Designing a nanobody against a DUF3892 domain-containing protein from Chryseobacterium

This site poses a problem of mixed chemistry. On the target, a DUF3892 domain-containing protein from Chryseobacterium, a helix and nearby strands and loops present aromatic and aliphatic side chains interspersed with charges and polar groups. A binder has to cover the greasy parts without cutting the polar ones off from water and leaving them unpaired.

Target sequence: MEKWCDYGISNVSKENGEITEVYVHKDMGDYFQPIGVMTENQVIALIDKGFSFITILWGYPKWWQGAEVSVINGQNRRYLRTDKDETEKDNLLNLPLILI

Starting nanobody: EVQLVESGGGLVQPGGSLRLSCAASGSLDFVYEKAWYRQAPGKGRELVAGITHRGSTNYADSVKGRFTISRDNAKNTLYLQMNSLRPEDTAVYYCAFEKPDLRSSEFVDYWGQGTLVTVSS

Predicted starting complex, target first:
Amino acid sequence: MEKWCDYGISNVSKENGEITEVYVHKDMGDYFQPIGVMTENQVIALIDKGFSFITILWGYPKWWQGAEVSVINGQNRRYLRTDKDETEKDNLLNLPLILI
Amino acid sequence: EVQLVESGGGLVQPGGSLRLSCAASGSLDFVYEKAWYRQAPGKGRELVAGITHRGSTNYADSVKGRFTISRDNAKNTLYLQMNSLRPEDTAVYYCAFEKPDLRSSEFVDYWGQGTLVTVSS
Repeated sequence: MEKWCDYGISNVSKENGEITEVYVHKDMGDYFQPIGVMTENQVIALIDKGFSFITILWGYPKWWQGAEVSVINGQNRRYLRTDKDETEKDNLLNLPLILI
Repeated sequence: EVQLVESGGGLVQPGGSLRLSCAASGSLDFVYEKAWYRQAPGKGRELVAGITHRGSTNYADSVKGRFTISRDNAKNTLYLQMNSLRPEDTAVYYCAFEKPDLRSSEFVDYWGQGTLVTVSS
């Protein structure tokens, strides 16, 4: 069983068009184990420590690999972004909303 | 939460060996570093050895060449092999996992209860 990443992001919350929270799963190799909601800053801190994150897309009956998640240094803040696989549906900003 | 339970401490003669184990359970996601600390009577707690999630290790100068940290991720167990033990190694040894707090972006340490190692002739 080959892992894609350390963690996958399936859903996001936004305020004013910007990511605030994400829903995180652990890559177990043959499935993704739900962990829960994390803030953007928590994920940034994890990426800084060398943990890898990708977006993941649910397409019954399985998860599909999305794009690598990176930290971008903006002028006033750091934020999460997907840079590589620019398909519309797997971009971080295009993920389904967190429904709580 | 994280629960850490140390074992393997005891009384040993100078020059002897011990192997400490730390069994981890609970929420083990995002652990950045696993480490052994020790605290001798009347002294502060000091780092002995650490291993990062990518496998990079570090050791206190006083134990380099004598102690080896290792892990078994499948068993969620951290080890410390202690060779050529000296009386100054006498201390309570603690297992610690550094991971994010549940509700912040700060990394904090979770600690075991400790296991006593006594090195005396």

Residues are numbered sequentially along each chain, not by an antibody scheme. All structures and binding effects here are computed, not measured. Each candidate is built on the running best, which at first is the starting nanobody.

1. F107R changes the binder's Phe107, a CDR3 residue that rests against Ala45, Leu46 and Lys49 of the target helix. Against the running best, the F107R variant loses heavily on predicted affinity. The model cannot place it reliably, so there are no new contacts to read. A likely reason is that arginine gives up a hydrophobic ring and brings a positive charge next to the target's Lys49.

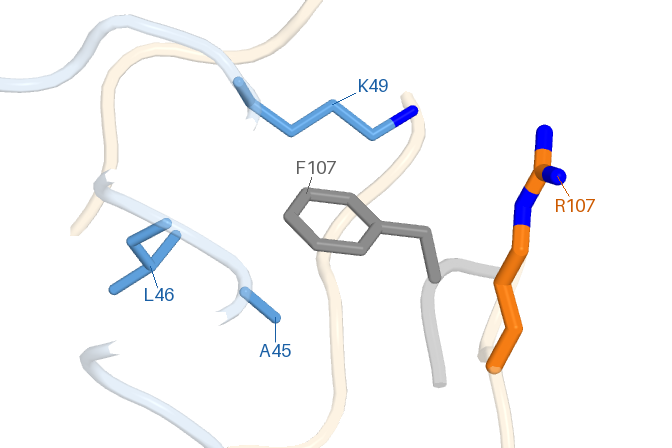
F107R laid onto the earlier pose near target Ala45, Leu46 and Lys49, with the old side chain gray, the new one orange and target residues blue. Here and below, any dashes link polar atoms that lie close in one sampled model; the text goes by what most predictions agree on, which may be fewer bonds.

2. S105D puts an acid at the binder's Ser105, which lies in CDR3 against target Asn41. The predicted verdict on this change: roughly neutral for binding. Asp105 still meets Asn41 and picks up no new partner, which may be why the charge makes so little difference. The change is not carried forward.

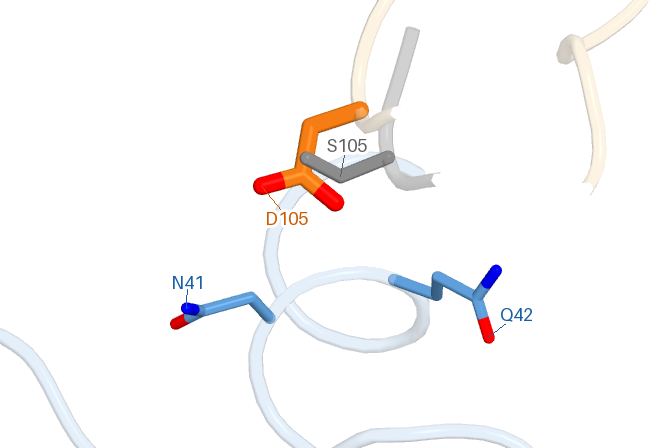
S105D beside target Asn41 and Gln42.

3. S105D and F107Y come together, altering the binder's serine next to target Asn41 and its phenylalanine on target Ala45, Leu46 and Lys49. Should both changes be made, recognition of the target is expected to deteriorate. No dependable structure emerges. Since S105D alone is about neutral, suspicion falls on the tyrosine, although the two changes could interact.

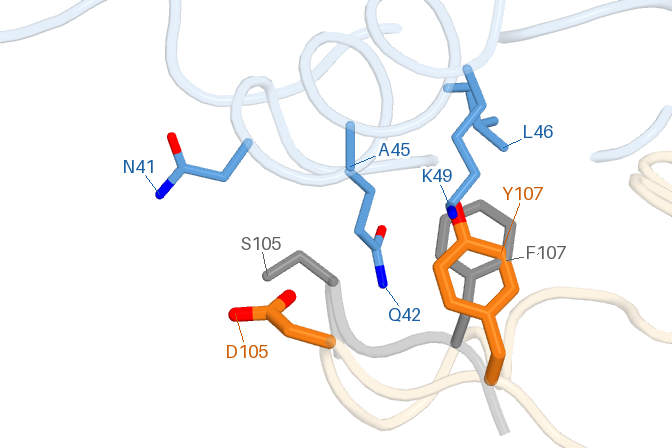
S105D and F107Y with target Asn41, Gln42, Ala45, Leu46 and Lys49.

4. F107Y alone adds a hydroxyl to the binder ring that covers target Ala45, Leu46 and Lys49. I'd call F107Y a predicted loser for binding the target. Its placement is uncertain, but the loss evidently needs no help from Asp105. My inference is that, in this version of the loop, the hydroxyl gives up water without finding a good enough partner in return.

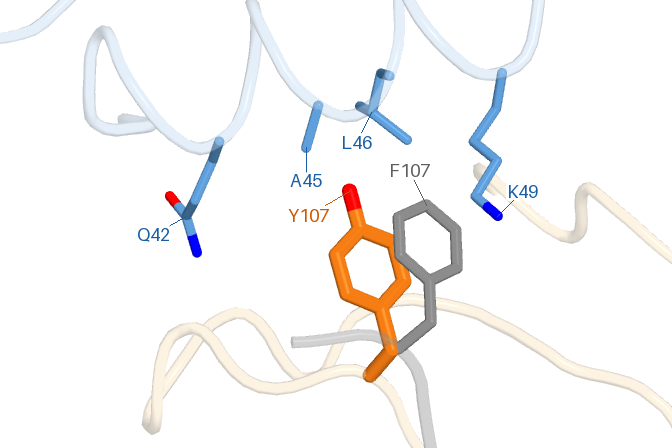
F107Y with target Gln42, Ala45, Leu46 and Lys49.

5. L102N swaps the binder's Leu102, a CDR3 residue that only grazes target Gln42, for a polar side chain of similar size. Against the running best, this variant loses by a wide margin on computed affinity. It has no reliable bound structure, and so faint an original contact does not explain the drop. The leucine may help hold CDR3 in shape.

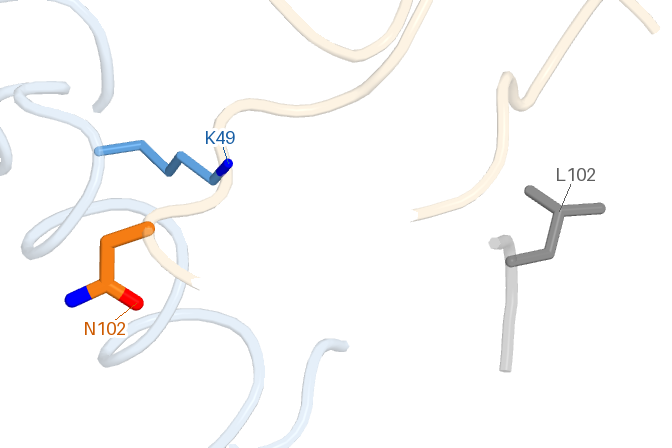
L102N laid onto the earlier pose, with target Lys49.

6. V31L lengthens the binder's Val31 in CDR1, which makes only glancing contact with target Phe51. The computed verdict: strongly destabilizing for binding. The model settles on no trustworthy arrangement, and the contacts offer little explanation. Valine is compact and branches near the backbone, so leucine might disturb how the neighbouring binder residues Phe30 and Tyr32 are presented.

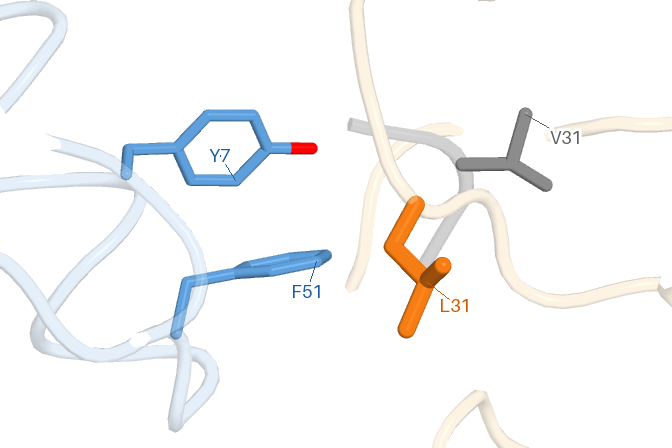
V31L laid onto the earlier pose, with target Tyr7 and Phe51.

7. Y32D replaces the binder's Tyr32, a CDR1 ring lying against target Lys49 and Phe51. Should Y32D be made, recognition is predicted to deteriorate. Where the aspartate would sit is unclear. An acid near a lysine looks attractive on paper, but this short side chain probably cannot replace a ring's coverage of Phe51 and the hydrocarbon stem of Lys49.

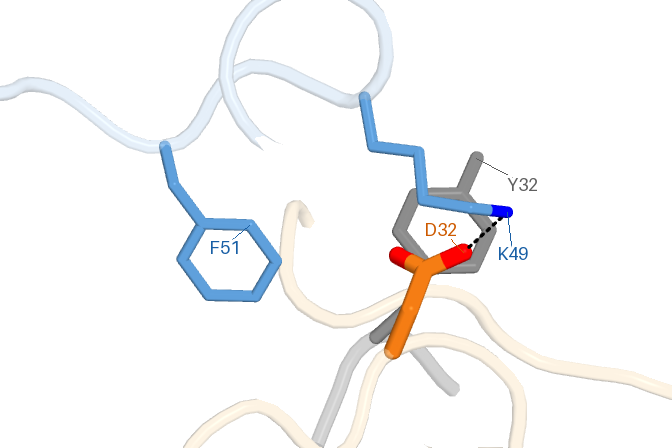
Y32D beside target Lys49 and Phe51.

8. R54E and L102A alter two binder loops at once. Arg54 in CDR2 donates a hydrogen bond to the backbone of target Gly50, while Leu102 in CDR3 brushes target Gln42. I'd call the pair a heavy loser for predicted binding. With no credible complex and neither change tried alone, the blame cannot be divided. Glutamate cannot donate arginine's hydrogen bond, and alanine, like asparagine earlier, may withdraw whatever support the leucine provides.

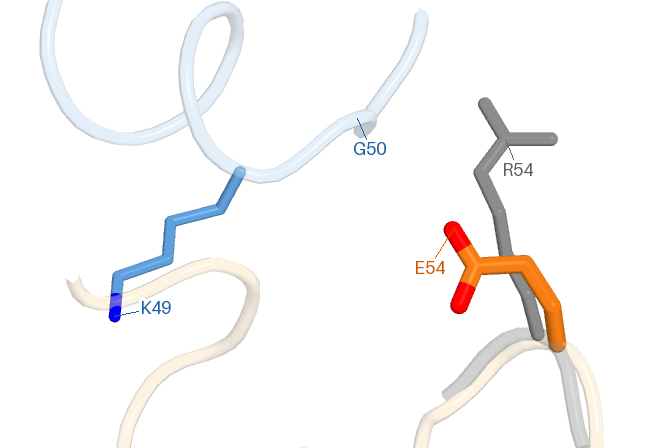
R54E laid onto the earlier pose, with target Lys49 and Gly50.

9. Y32W enlarges the binder's CDR1 ring that sits against target Lys49 and Phe51. Against the running best, the Y32W variant wins by a wide margin on predicted affinity. Trp32 keeps both contacts and also covers target Gly50, so the broader indole probably fits this end of the helix more fully. Elsewhere, binder His53 now touches and hydrogen bonds to target Asp6, while binder Asp29 loses its salt bridge to target Lys26 and binder Phe107 leaves target Ala45. Y32W is carried forward as the running best.

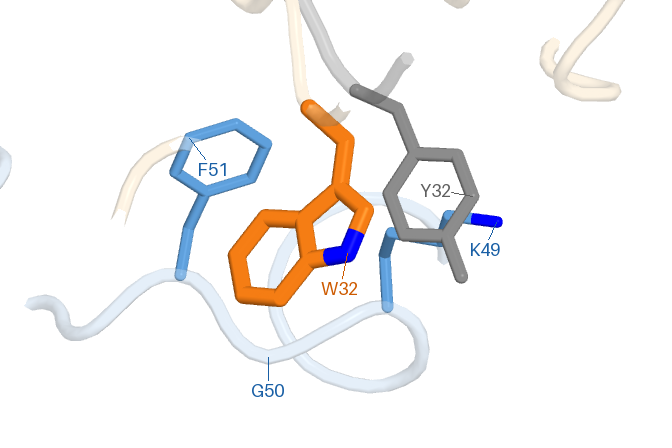
Y32W with target Lys49, Gly50 and Phe51.

10. F107Y is now made alongside Trp32, in a design where the binder's Phe107 contacts target Leu46, Lys49 and Phe51. The predicted verdict: strongly destabilizing for binding. The bound geometry is again unresolved. As before, the hydroxyl seems poorly accommodated in these largely nonpolar surroundings, and Trp32 does nothing to rescue it.

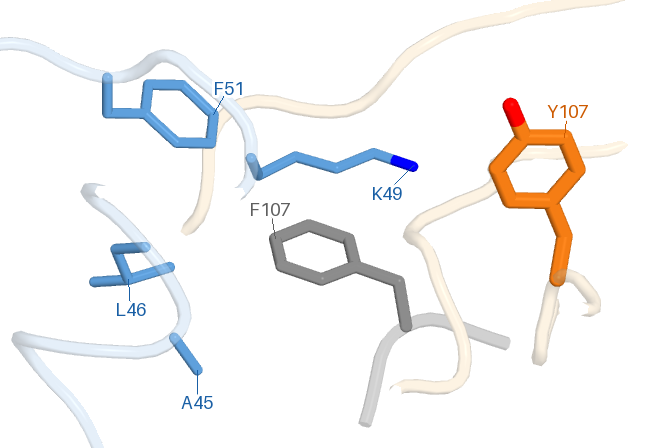
F107Y laid onto the earlier pose, with target Ala45, Leu46, Lys49 and Phe51.

11. S105H puts an imidazole at the binder's Ser105, which in the running best lies against target Gln42. Should S105H be made, recognition is expected to deteriorate sharply. His105 touches target Thr39 instead, and the nanobody shifts. Binder Asp29 regains its salt bridge to target Lys26, and binder Trp32 trades target Gly50 for Ala45 and Leu46. Meanwhile, target Asp6 loses its packing with binder His53 and a salt bridge with binder Arg54. The bulkier residue apparently moves the binder at the expense of its CDR2 contacts.

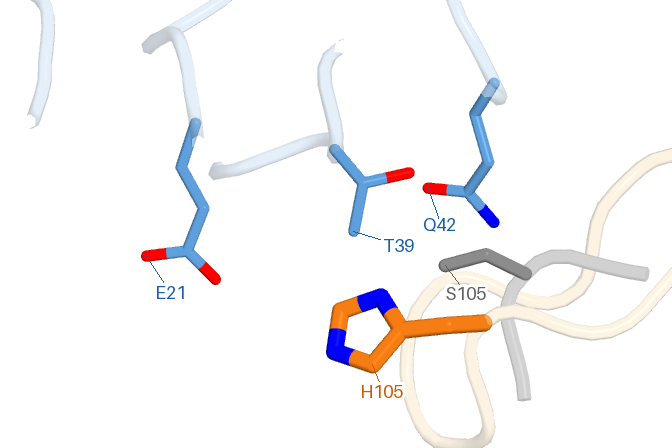
S105H with the old binder laid onto the new pose, near target Glu21, Thr39 and Gln42.

12. F30Y and S105I are combined. The binder's Phe30 in CDR1 nestles among target Tyr7, Ile35, Met38 and Leu46 and makes a backbone hydrogen bond to Tyr7, while its Ser105 adjoins target Gln42. I'd call this combination a big loser for modelled binding. Neither new side chain can be located with confidence. A hydroxyl in that hydrophobic cluster and extra bulk at position 105 are both plausible costs, but neither change is isolated.

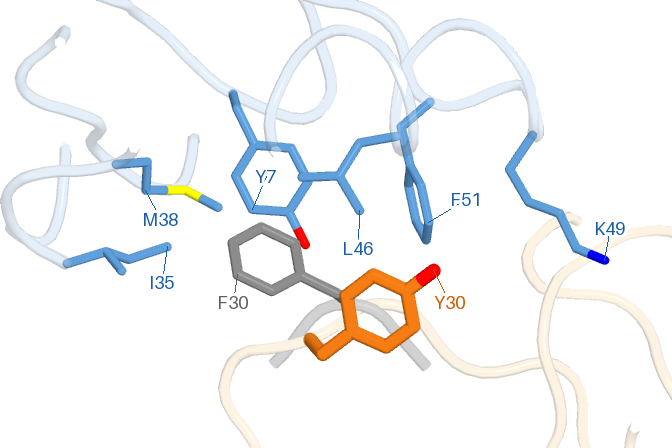
F30Y laid onto the earlier pose, among target Tyr7, Ile35, Met38 and Leu46.

13. S105K gives the binder a long, positive side chain in place of the serine beside target Gln42. Against the running best, the S105K variant loses badly on predicted affinity. Lys105 does form a salt bridge with target Glu21, a hydrogen bond to the backbone of Val37 and a contact with Thr39, but the binder moves. Its Asp29 pairs with target Lys26 and its Phe30 reaches target Val24, while its Trp32 leaves target Gly50 and its His53 lets go of target Asp6. As with histidine, the new contacts seem to be worth less than the arrangement they displace.

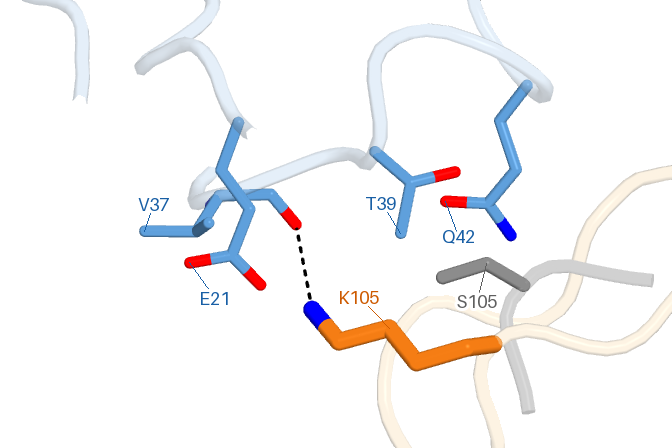
S105K with the old binder laid onto the new pose, near target Glu21, Val37, Thr39 and Gln42.

14. W32A trims the binder's Trp32, which spans target Lys49, Gly50 and Phe51, to a methyl side chain. The computed verdict: destabilizing for binding. Ala32 reaches only Lys49. Binder Phe107 exchanges target Phe51 for Ala45, and binder Asp29 recovers its salt bridge to target Lys26 without making up the difference. Together with the tyrosine and aspartate results, this suggests that position 32 rewards a broad aromatic surface.

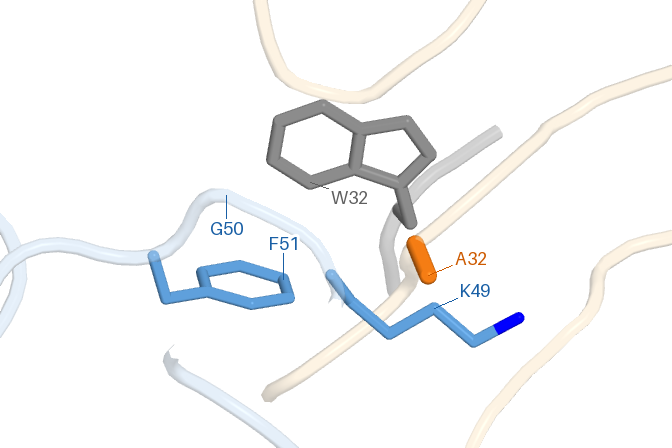
W32A with target Lys49, Gly50 and Phe51.

15. P100F and F107Y both alter the binder's CDR3, where Pro100 scarcely reaches target Leu46 and Phe107 lies against target Leu46, Lys49 and Phe51. Should both changes be made, recognition is predicted to improve. Phe100 covers target Gln42, Ala45 and Leu46, while Tyr107 stays against Lys49 and hydrogen bonds to the backbone of Ala45. Binder Leu102 gains contact with target Met38, binder Ser105 turns its contact with Gln42 into a hydrogen bond, and binder Asp29 pairs with target Lys26 again. Since F107Y alone is a large predicted loss on this same background, Phe100 probably either outweighs its cost or takes over the nonpolar surface and lets the hydroxyl find a partner. P100F is untested alone, so the tyrosine's own contribution is unknown. Both changes join the running best.

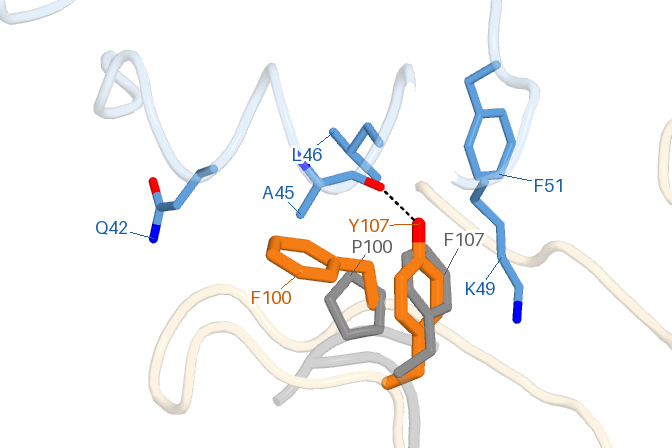
P100F and F107Y with target Gln42, Ala45, Leu46, Lys49 and Phe51.

16. D29R and R54Y change two charged binder residues. Asp29 in CDR1 pairs with target Lys26 and touches Ile35, while Arg54 in CDR2 pairs with target Asp6 and hydrogen bonds to the backbone of Gly50. I'd call these changes a severe loser for predicted binding. The model gives no convincing complex. Arginine would put a positive charge near Lys26, and tyrosine cannot form a salt bridge with Asp6, so either or both could be responsible.

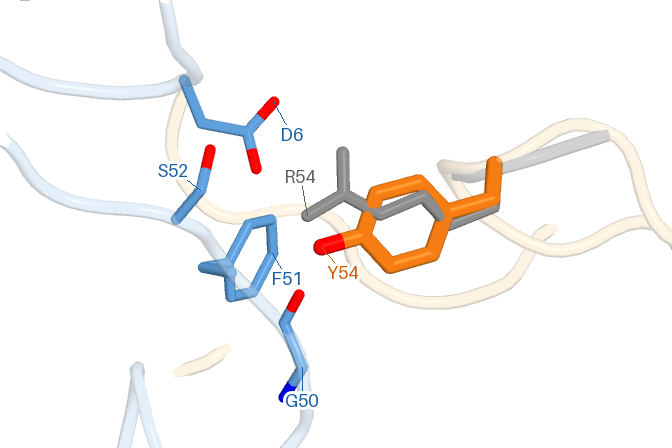
R54Y laid onto the earlier pose, with target Asp6, Gly50, Phe51 and Ser52.

The overall best is candidate 15, carrying Y32W, P100F and F107Y. It is predicted to bind far better than the starting nanobody, and its interface is modelled with confidence.

Final sequence: EVQLVESGGGLVQPGGSLRLSCAASGSLDFVWEKAWYRQAPGKGRELVAGITHRGSTNYADSVKGRFTISRDNAKNTLYLQMNSLRPEDTAVYYCAFEKFDLRSSEYVDYWGQGTLVTVSS

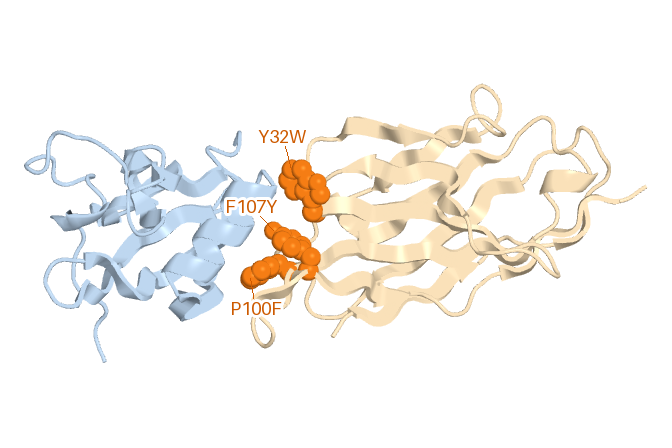
The whole final complex, with the target pale blue, the binder pale orange and the side chains that differ from the start as orange spheres.

For this target, the predictions favor an aromatic core on the binder: Phe30 among target Tyr7, Ile35, Met38 and Leu46, Trp32 across target Lys49, Gly50 and Phe51, and Phe100 on the helix at target Gln42, Ala45 and Leu46. The tryptophan has the clearest individual support. Binder position 107 also favors a ring, with tyrosine doing well only in the company of Phe100 and phenylalanine preferred otherwise.

Around that core, the favored design matches the target's charges, pairing binder Asp29, Arg54 and Glu98 with target Lys26, Asp6 and Lys49 respectively, while binder His53 adds a hydrogen bond to Asp6. None of these is tested singly, and the Asp29 bridge comes and goes without tracking the outcome.

The predictions also favor keeping the binder's Val31 and Leu102, however slight their initial contacts, and a small residue at position 105 beside target Gln42. They argue against a positive charge at 107, a small or acidic residue at 32, and bulky residues at 105 that gain contacts of their own while shifting the rest of the interface.